The target is the CRISPR type III-B/RAMP module-associated protein Cmr5 from an Anaerolineales bacterium.

Target sequence: MHTKQQKYAQKAYEHSVGITEKYKEKDDPYRQKYGSMSHKLPLLIRKSGLAQALAFVQAKQEDAYNDLLDHLAEAIAWPEATDGAALAQKSRNENLDRYILLTRRVSDALIWYKRFAESVLDVKPTDDVPEGDDS

Starting minibinder sequence: NNLTDDERDDIIEKKAEKVFKKLDKAGSPEEREKIKEKALKKYKKKGMGSMALDNLKDLLELKIARLNQ

Predicted starting complex, target first:
Amino acid sequence: MHTKQQKYAQKAYEHSVGITEKYKEKDDPYRQKYGSMSHKLPLLIRKSGLAQALAFVQAKQEDAYNDLLDHLAEAIAWPEATDGAALAQKSRNENLDRYILLTRRVSDALIWYKRFAESVLDVKPTDDVPEGDDS
Amino acid sequence: NNLTDDERDDIIEKKAEKVFKKLDKAGSPEEREKIKEKALKKYKKKGMGSMALDNLKDLLELKIARLNQ
């Protein structure tokens, strides 16, 4: 019996390594998109909520983004949410208590996808931001 | 720079929130699109990196989609 964090870490690592086996160059557009969205999706969820964030990501129609959603669905193993499309649908259809739990599970899983995006895929979380107003 | 990933995200979020206020006041989808483009151009000129700009862009686009409904 594994904890949920152990399951999330195991799935995230497995998926990240699989990407490096298929896309060996760290600057491959697929790796960059998958890794960049792994870093970005927690931010989108925090600012806009789970349902809006997942729908937004789907609307981009990028293979790497859709694969990330599929991988999250697999890692979380939420009832009746076997792929990214079903996960997004559940995020719109769950009652409040379930929605809050689902949001927590996706965010917890994303901790590991974000970690391995940097350590396995070599995709940085972000780059320079202007801090001041020395304009 | 010396910032953590969380600190960089917080800065992006704060800048997005300033733009959200302008987006909330806009009267049309066309005006919202112009506000977004102006903001992205401003931050690019101020040295925001391409990854941070893409993050900001997605936050603004998600907000605009909600407002345009």
């Amino acid at each position: 019996m594994h904890t949920k964090q152990q399951k999330y870490a195991q799935k995230a690592y497995e998926h990240s390594v699989g990407i490096t086996e298929k896309y060996k160059e760290k600057d491959d557009p697929y790796r960059q998109k998958y890794g960049s969205m792994s870093h970005k999706l927690p931010l989108l969820i925090r600012k806009s909520g789970l349902a809006q964030a997942l729908a937004f990501v789907q609307a981009k129609q990028e293979d790497a983004y859709n694969d990330l959603l599929d991988h999250l669905a697999e890692a979380i193993a939420w009832p009746e949410a076997t792929d990214g499309a079903a996960l997004a649908q559940k995020s719109r259809n769950e009652n409040l208590d379930r929605y809050i739990l689902l949001t927590r599970r996706v965010s917890d899983a994303l901790i590991w996808y974000k970690r391995f995006a940097e350590s396995v895929l070599d995709v940085k979380p972000t780059d320079d931001v202007p801090e001041g107003d020395d304009s | 720079n010396n910032l953590t990933d969380d600190e960089r995200d917080d800065i992006i979020e704060k800048k997005a929130e300033k733009v959200f206020k302008k987006l909330d006041k806009a009267g049309s989808p066309e005006e919202r699109e112009k506000i977004k483009e102006k903001a992205l151009k401003k931050y690019k000129k101020k040295g925001m990196g391409s990854m941070a700009l893409d993050n900001l862009k997605d936050l603004l686009e998600l907000k605009i989609a909600r407002l345009n409904q």

All structures and changes in binding described here were computed, and none was measured in the lab.

## Variant 1: E17V+D58E

Binding with E17V+D58E was predicted to worsen sharply. In the parent sequence, Glu17 on the binder's first helix packed against the target's Lys47 and formed a salt bridge with it. Asp58, on the binder's third helix, paired with the target's Lys40 and Lys60 while resting against Lys40 and Phe56.

The variant could not be placed on the target with confidence, so there were no new contacts to read. Valine cannot make a salt bridge, and glutamate keeps the charge of aspartate but carries it one carbon farther out. Either swap could have disturbed the pairing with these lysines, and the parent sequence was kept.

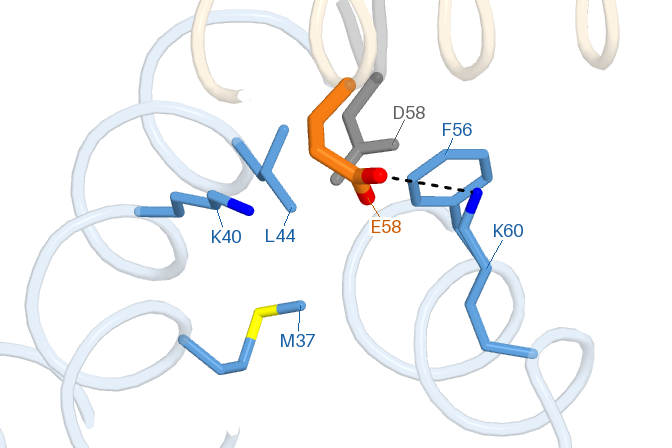
D58E beside the target's Lys40, Phe56 and Lys60, with the old side chain in gray, the new one in orange and target residues in blue. These views use one predicted model apiece and draw its polar contacts as dashes; the description keeps to bonds found in a majority of the models.

## Variant 2: M48K

In the M48K variant, predicted recognition of the target was poorer than in the parent sequence. Met48 sat in the loop between the binder's second and third helices and packed on the target's Pro130. With lysine there, no reliable complex emerged. The nearby target loop is acidic, so a positive charge might have looked attractive, but the proline ring is a nonpolar surface and probably suited methionine better. Met48 stayed.

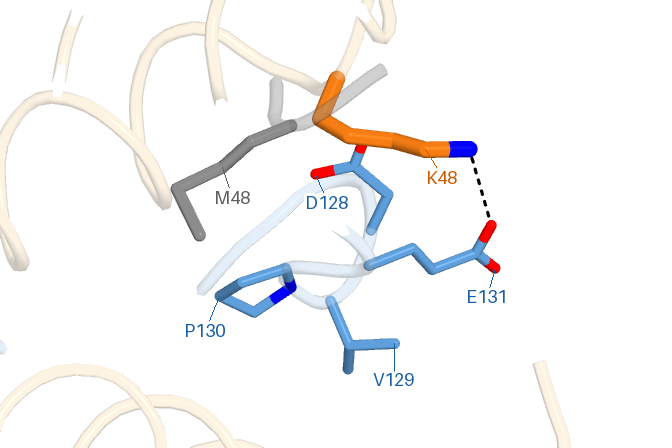
M48K near the target's Asp128, Val129, Pro130 and Glu131.

## Variant 3: I11K+D58Q

In the I11K+D58Q variant, the binder's modelled hold on the target was far weaker. Ile11, on the binder's first helix, had packed on the target's Val129, and lysine put a charge at that hydrophobic contact. Glutamine at binder position 58 removed the charge that had paired with the target's Lys40 and Lys60. The binding mode became uncertain, and with two plausible causes I could not assign the loss to either. Neither swap was kept.

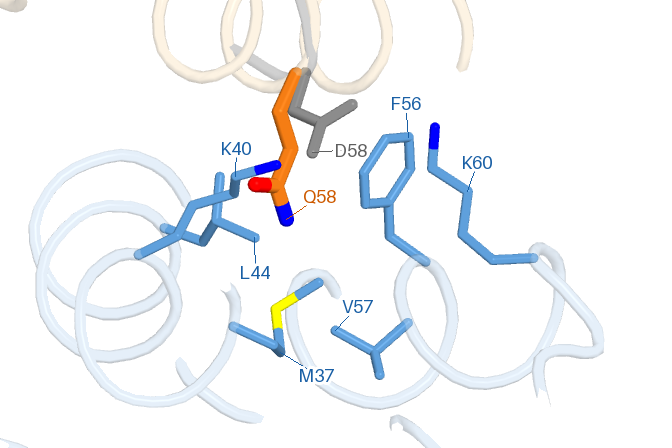
D58Q, with the variant laid onto the earlier design's pose, near the target's Lys40, Phe56 and Lys60.

## Variant 4: N2S+I11L

The N2S+I11L variant's predicted engagement with the target remained about steady. Asn2, at the binder's N-terminus, had no persistent contact, and serine only grazed the target's Glu131. Leu11 preserved the packing that isoleucine had made on the target's Val129 and also reached Glu131, while the binder's Lys15 came to rest on Val129 too. One aliphatic side chain apparently stood in for another, but the added contacts brought no advantage and the parent sequence was unchanged.

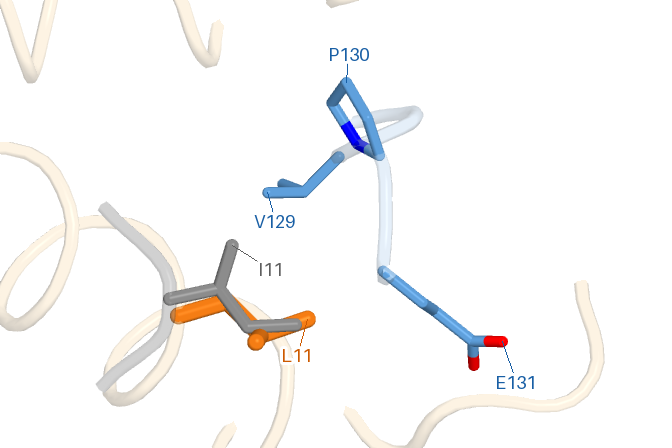
I11L beside the target's Val129, Pro130 and Glu131.

## Variant 5: L3M+Q69N

For L3M+Q69N, the prediction was essentially no change in affinity. Both swaps lay at the ends of the binder. Met3 packed on the target's Glu131 as leucine had, and Asn69 gave up the faint contact that glutamine had made with the target's Gln52.

Elsewhere, the binder's Asp6 gained a salt bridge to the target's Lys114 and its Arg66 packed on Gln52, while its Met51 lost contact with the target's Lys124. These shifts seem to have mattered little or cancelled out, and the swaps were left behind.

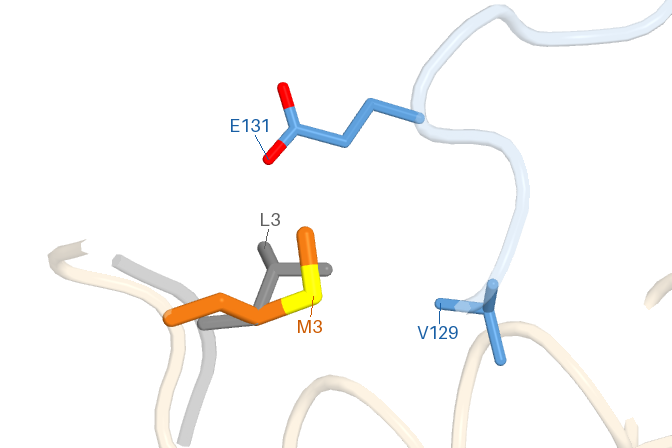
L3M next to the target's Val129 and Glu131.

## Variant 6: Y43A

Binding with Y43A was predicted to hold. Tyr43, on the binder's second helix, had only brushed the target's Pro130, and alanine made no lasting contact. The binder also lost the hydrogen bond from its Lys15 to the Pro130 backbone and the packing of its Asn55 on the target's Lys40. Since a whole aromatic ring could go without evident cost, it was probably peripheral to the interface. With nothing gained, the tyrosine stayed.

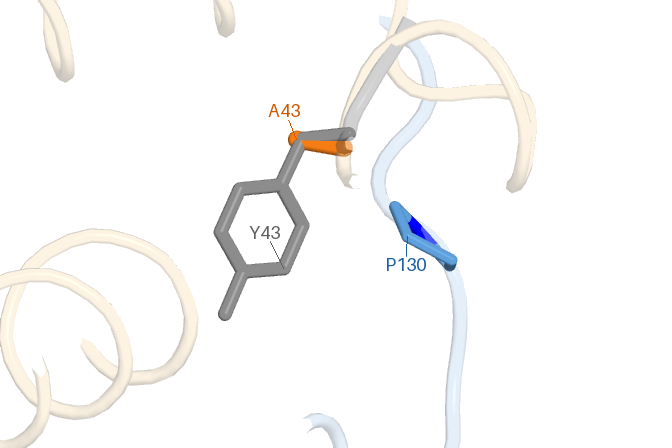
Y43A near the target's Pro130.

## Variant 7: D58H

In the D58H variant, computed recognition of the target was much poorer than in the parent sequence, and no dependable bound structure was obtained. This time the swap at binder position 58 came alone. Histidine is bulkier than aspartate and mostly neutral, so it could not replace the salt bridges to the target's Lys40 and Lys60. I took this to mean that the site preferred a small acid, a reading compatible with the earlier glutamate and glutamine variants, although those carried other swaps. Asp58 was retained.

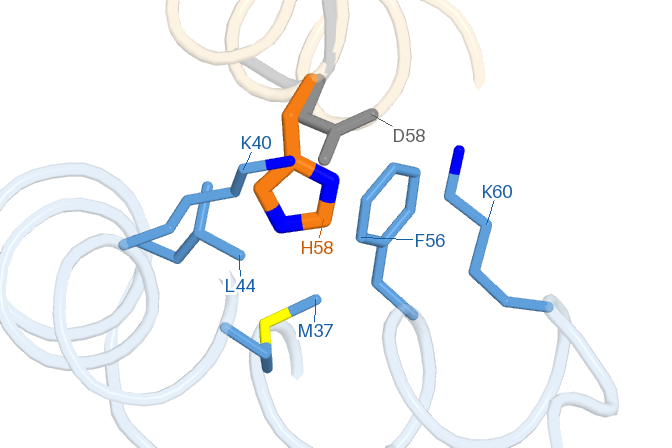
D58H, with the variant laid onto the earlier design's pose, beside the target's Lys40, Phe56 and Lys60.

## Variant 8: L3V+R8I

In the L3V+R8I variant, the binder's predicted hold on the target was weaker. The binder's Leu3 had packed on the target's Glu131, which the shorter valine no longer reached consistently. Arg8, on the binder's first helix, had lain across the target's Thr126 and Val129, whereas isoleucine kept only Thr126. Packing of the binder's Glu17 on the target's Lys47 also disappeared, as did that of Met51 on the target's Lys124.

Both replacements shortened side chains facing the same target loop, so lost reach is a reasonable explanation, though their shares cannot be separated. Both were dropped.

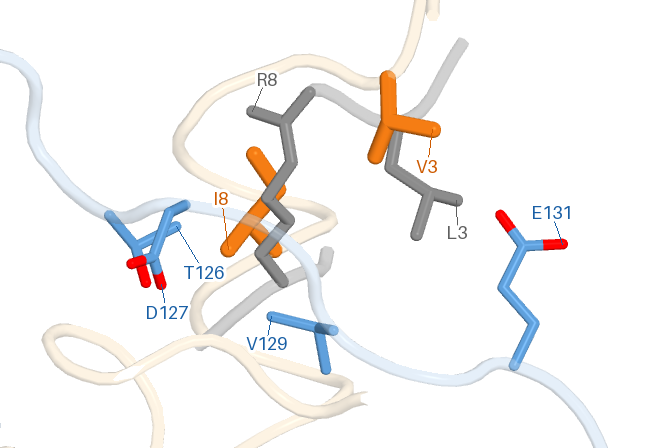
R8I and L3V along the target's Thr126, Asp127, Val129 and Glu131.

## Variant 9: I12E+L59Q

The I12E+L59Q variant's modelled engagement with the target faded drastically. Ile12, on the binder's first helix, had packed on the target's Val129. Leu59, on the third, had covered the target's Leu43, Leu44 and Lys47. The variant found no well-defined position on the target. Both swaps put polar groups at greasy contacts, where shedding water is costly without a hydrogen-bonding partner, and either could have been enough. The parent sequence stood.

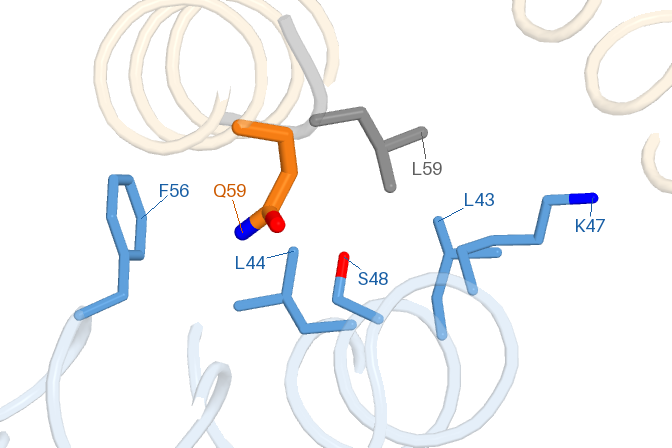
L59Q, with the variant laid onto the earlier design's pose, facing the target's Leu43, Leu44 and Lys47.

## Variant 10: L62I

For L62I, the prediction was a large gain of affinity. Leu62, on the binder's third helix, had packed on the target's Leu44, Ser48, Gln52 and Phe56, and isoleucine kept all but Gln52. Farther away, the binder's Asn1 picked up hydrogen bonds with the target's Asp128 and Val129. The salt bridge from the binder's Asp9 to the target's Lys114 was lost, along with the hydrogen bond from its Lys15 to the target's Pro130.

Isoleucine branches closer to the backbone and may have seated the helix better on this largely nonpolar patch, but the contacts alone do not explain so large an effect. This variant became the parent sequence.

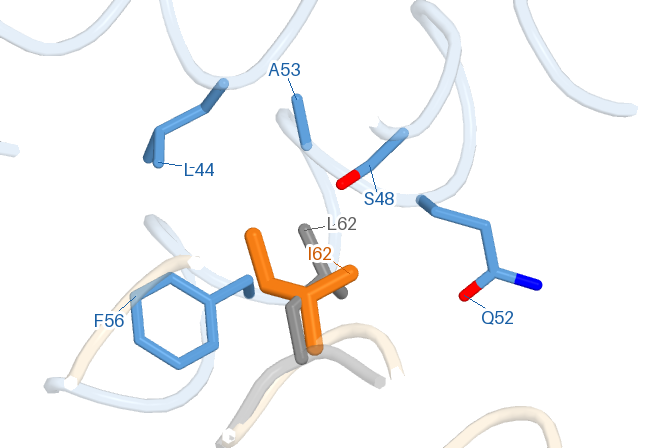
L62I among the target's Leu44, Ser48, Gln52 and Phe56.

## Variant 11: D58F

Binding with D58F was predicted to worsen greatly. The binder's new phenylalanine spread over the target's Met37, Lys40, Leu44, Phe56 and Lys60, a broader footprint than that of aspartate, but it could not form the salt bridges to the lysines. The binder's Asn55 also came away from Lys40. As with histidine, the likely lesson was that a ring could not make up for the loss of a small, well-placed acid. The swap was discarded.

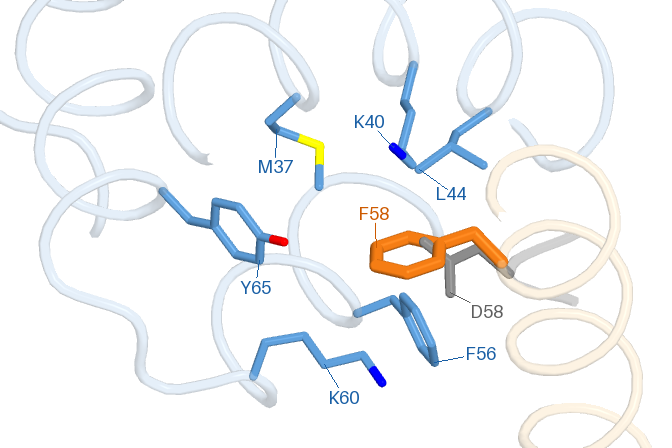
D58F against the target's Met37, Lys40, Leu44, Phe56 and Lys60.

## Variant 12: M51F

In the M51F variant, predicted recognition of the target was improved over the parent sequence. Met51, near the start of the binder's third helix, had packed on the target's Thr126 and Asp127, with a backbone hydrogen bond to Asp127. Phenylalanine traded these for packing on the target's His39, Lys40 and Pro125.

The binder's Asp5 also gained packing and a salt bridge with the target's Lys114, and its Asp9 settled on the target's Leu43, while Asn1 and Leu3 lost their contacts with the target loop. A rigid ring spanning a target helix and the adjoining proline plausibly made a firmer anchor than methionine on the loop alone. M51F joined L62I in the parent sequence.

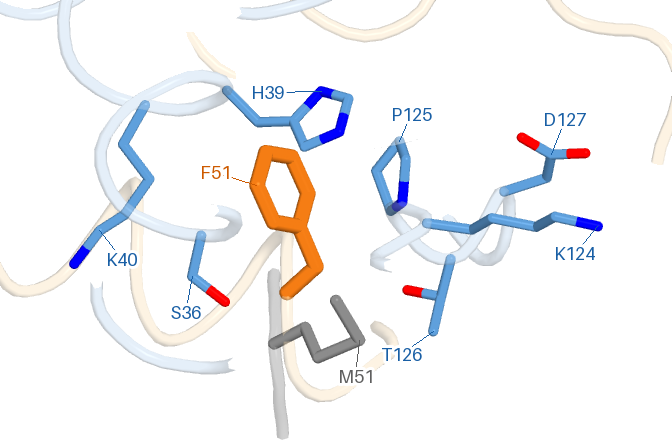
M51F near the target's His39, Lys40, Pro125, Thr126 and Asp127.

## Variant 13: M48T

In the M48T variant, the binder's computed hold on the target was weaker. Where the binder's methionine had packed on the target's Pro130, threonine merely skimmed Pro130 and Asp128. The binder's Lys46 lost its own contact with the proline, and new packing of its Ala52 on the target's Val129 evidently did not compensate. Together with M48K, this suggested that the position needed both length and a nonpolar end, so methionine stayed.

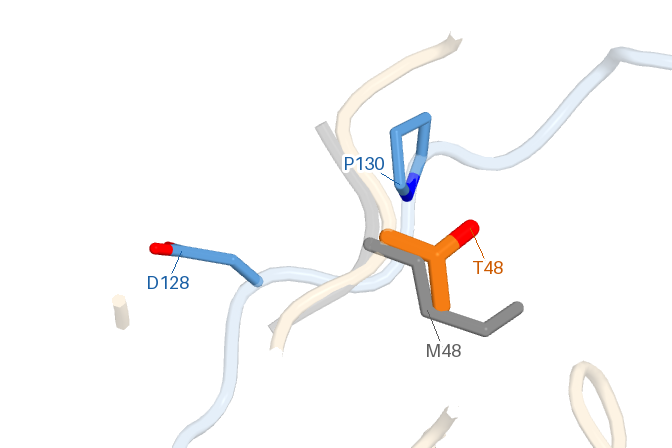
M48T beside the target's Asp128 and Pro130.

## Variant 14: D5N

The D5N variant's predicted engagement with the target stayed about level. Asp5, on the binder's first helix, had packed on the target's Lys114 and formed a salt bridge with it. The neutral asparagine instead hydrogen-bonded to the target's Glu118 and packed on Pro125. The binder's Asp9 took over the bridge to Lys114, while its Glu13 replaced Asp9 against the target's Leu43. Neighbors on the helix seemed able to cover for one another, and the swap was not adopted.

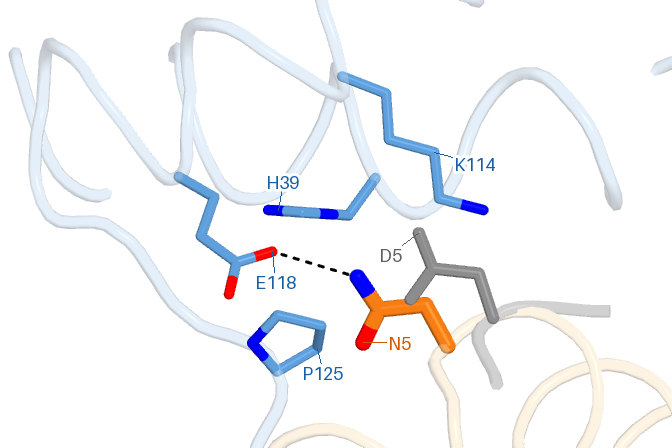
D5N near the target's Lys114, Glu118 and Pro125.

## Variant 15: F51W

For F51W, the prediction was a loss of affinity. Tryptophan at binder position 51 kept the target's His39 and Pro125, added Ser36, Val123, Lys124 and Asp127, and restored the backbone hydrogen bond to Asp127. It no longer packed on the target's Lys40, however. Of methionine, phenylalanine and tryptophan, only phenylalanine made that contact, so the larger ring may have been too big to sit in the same place. Phe51 was kept.

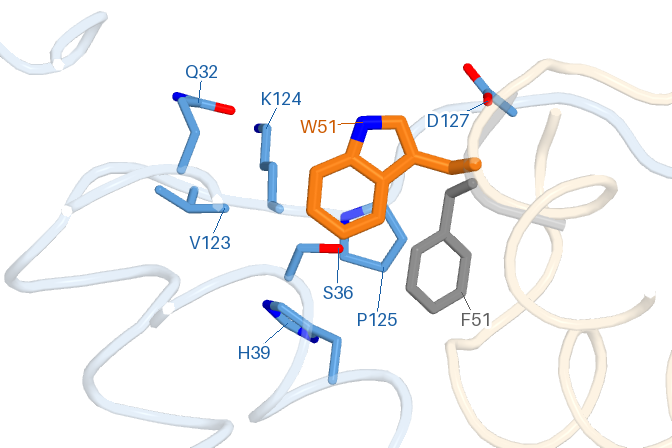
F51W among the target's Ser36, His39, Val123, Lys124, Pro125 and Asp127.

## Variant 16: E17D+N55T

Binding with E17D+N55T was predicted to improve. On the binder's first helix, Asp17 kept the salt bridge to the target's Lys47 but lost the packing that glutamate had made on it. On the third helix, Thr55 packed on the target's Lys40, as asparagine had.

A shorter acid has less freedom to lose on pairing, and threonine offers a methyl group to the stem of a lysine. Still, the contacts showed no clear cause, and neither swap was tried alone. Both entered the parent sequence.

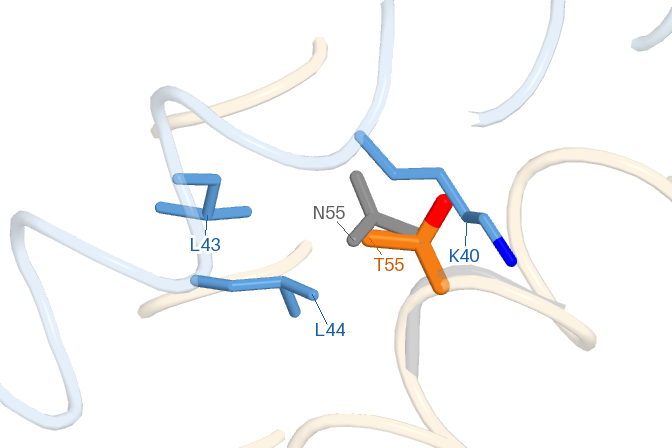
N55T beside the target's Lys40, Leu43 and Leu44.

## Variant 17: G49S+D58F

In the G49S+D58F variant, modelled recognition of the target was poorer than in the parent sequence. Ser49, in the loop before the binder's third helix, kept glycine's backbone hydrogen bond with the target's Asp128, packed on that residue and added a hydrogen bond to Thr126.

By now the binder's Asp58 was paired with the target's Lys40 and packed on Leu44 and Phe56. Phenylalanine again covered more surface at the price of the salt bridge, and the binder's Ile62 lost contact with Leu44. Given its earlier result alone, D58F was the likelier cause. The loss was milder this time, but the parent sequence had changed too, so serine cannot be credited with softening it. Neither swap was retained.

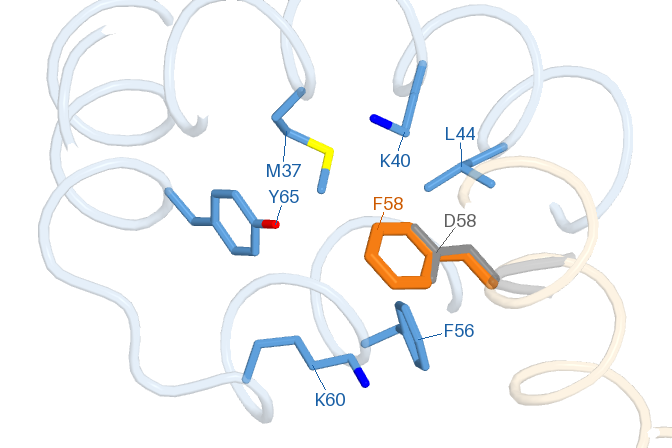
D58F facing the target's Met37, Lys40, Leu44, Phe56 and Lys60.

## Variant 18: N2K

In the N2K variant, the binder's predicted hold on the target was essentially unchanged. The binder's Asn2 had no stable partner, and lysine made only glancing contact with the target's Asp127. The charges were complementary, but a probably mobile terminus seems to have made little of that. The swap was not carried forward.

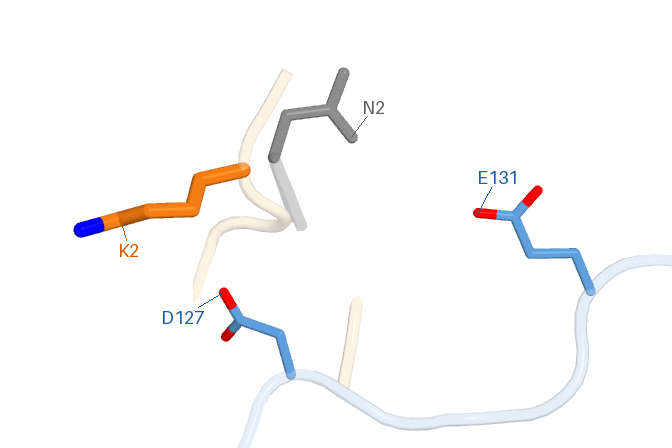
N2K near the target's Asp127 and Glu131.

## The resulting design

The best design overall was variant 16, which carried E17D+M51F+N55T+L62I. It was predicted to bind far better than the starting minibinder, with a confidently modelled interface.

Final sequence: NNLTDDERDDIIEKKADKVFKKLDKAGSPEEREKIKEKALKKYKKKGMGSFALDTLKDLLEIKIARLNQ

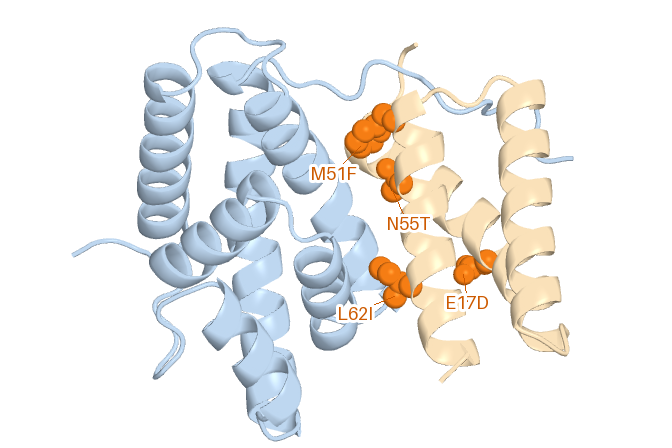
The whole final complex, with the target in pale blue, the binder in pale orange and the side chains that differ from the start as orange spheres.

## What the target wants

The predictions favored a binder whose third helix laid well-fitted hydrophobic side chains on the target. Isoleucine at position 62, against the target's Leu44, Ser48 and Phe56, gave the largest gain, and phenylalanine at 51, against His39, Lys40 and Pro125, did better than methionine or tryptophan. Binder position 48 favored methionine on the target's Pro130. Nonpolar residues at 11, 12 and 59 also seemed preferred, though polar replacements there came only in combined swaps.

Around this packing, the predictions favored acids facing the target's lysines. The clearest was the binder's Asp58, paired with Lys40, since every variant that replaced it fared worse. The binder's Asp17, on the target's Lys47, and Thr55, on Lys40, were favored as a pair. Binder positions 2, 5, 43 and 69 tolerated the swaps tried.

The predictions argued against polar groups at the hydrophobic contacts, against shortening the side chains that reached the target's loop, and against larger rings at binder positions 51 and 58, where touching more of the target came with weaker predicted binding.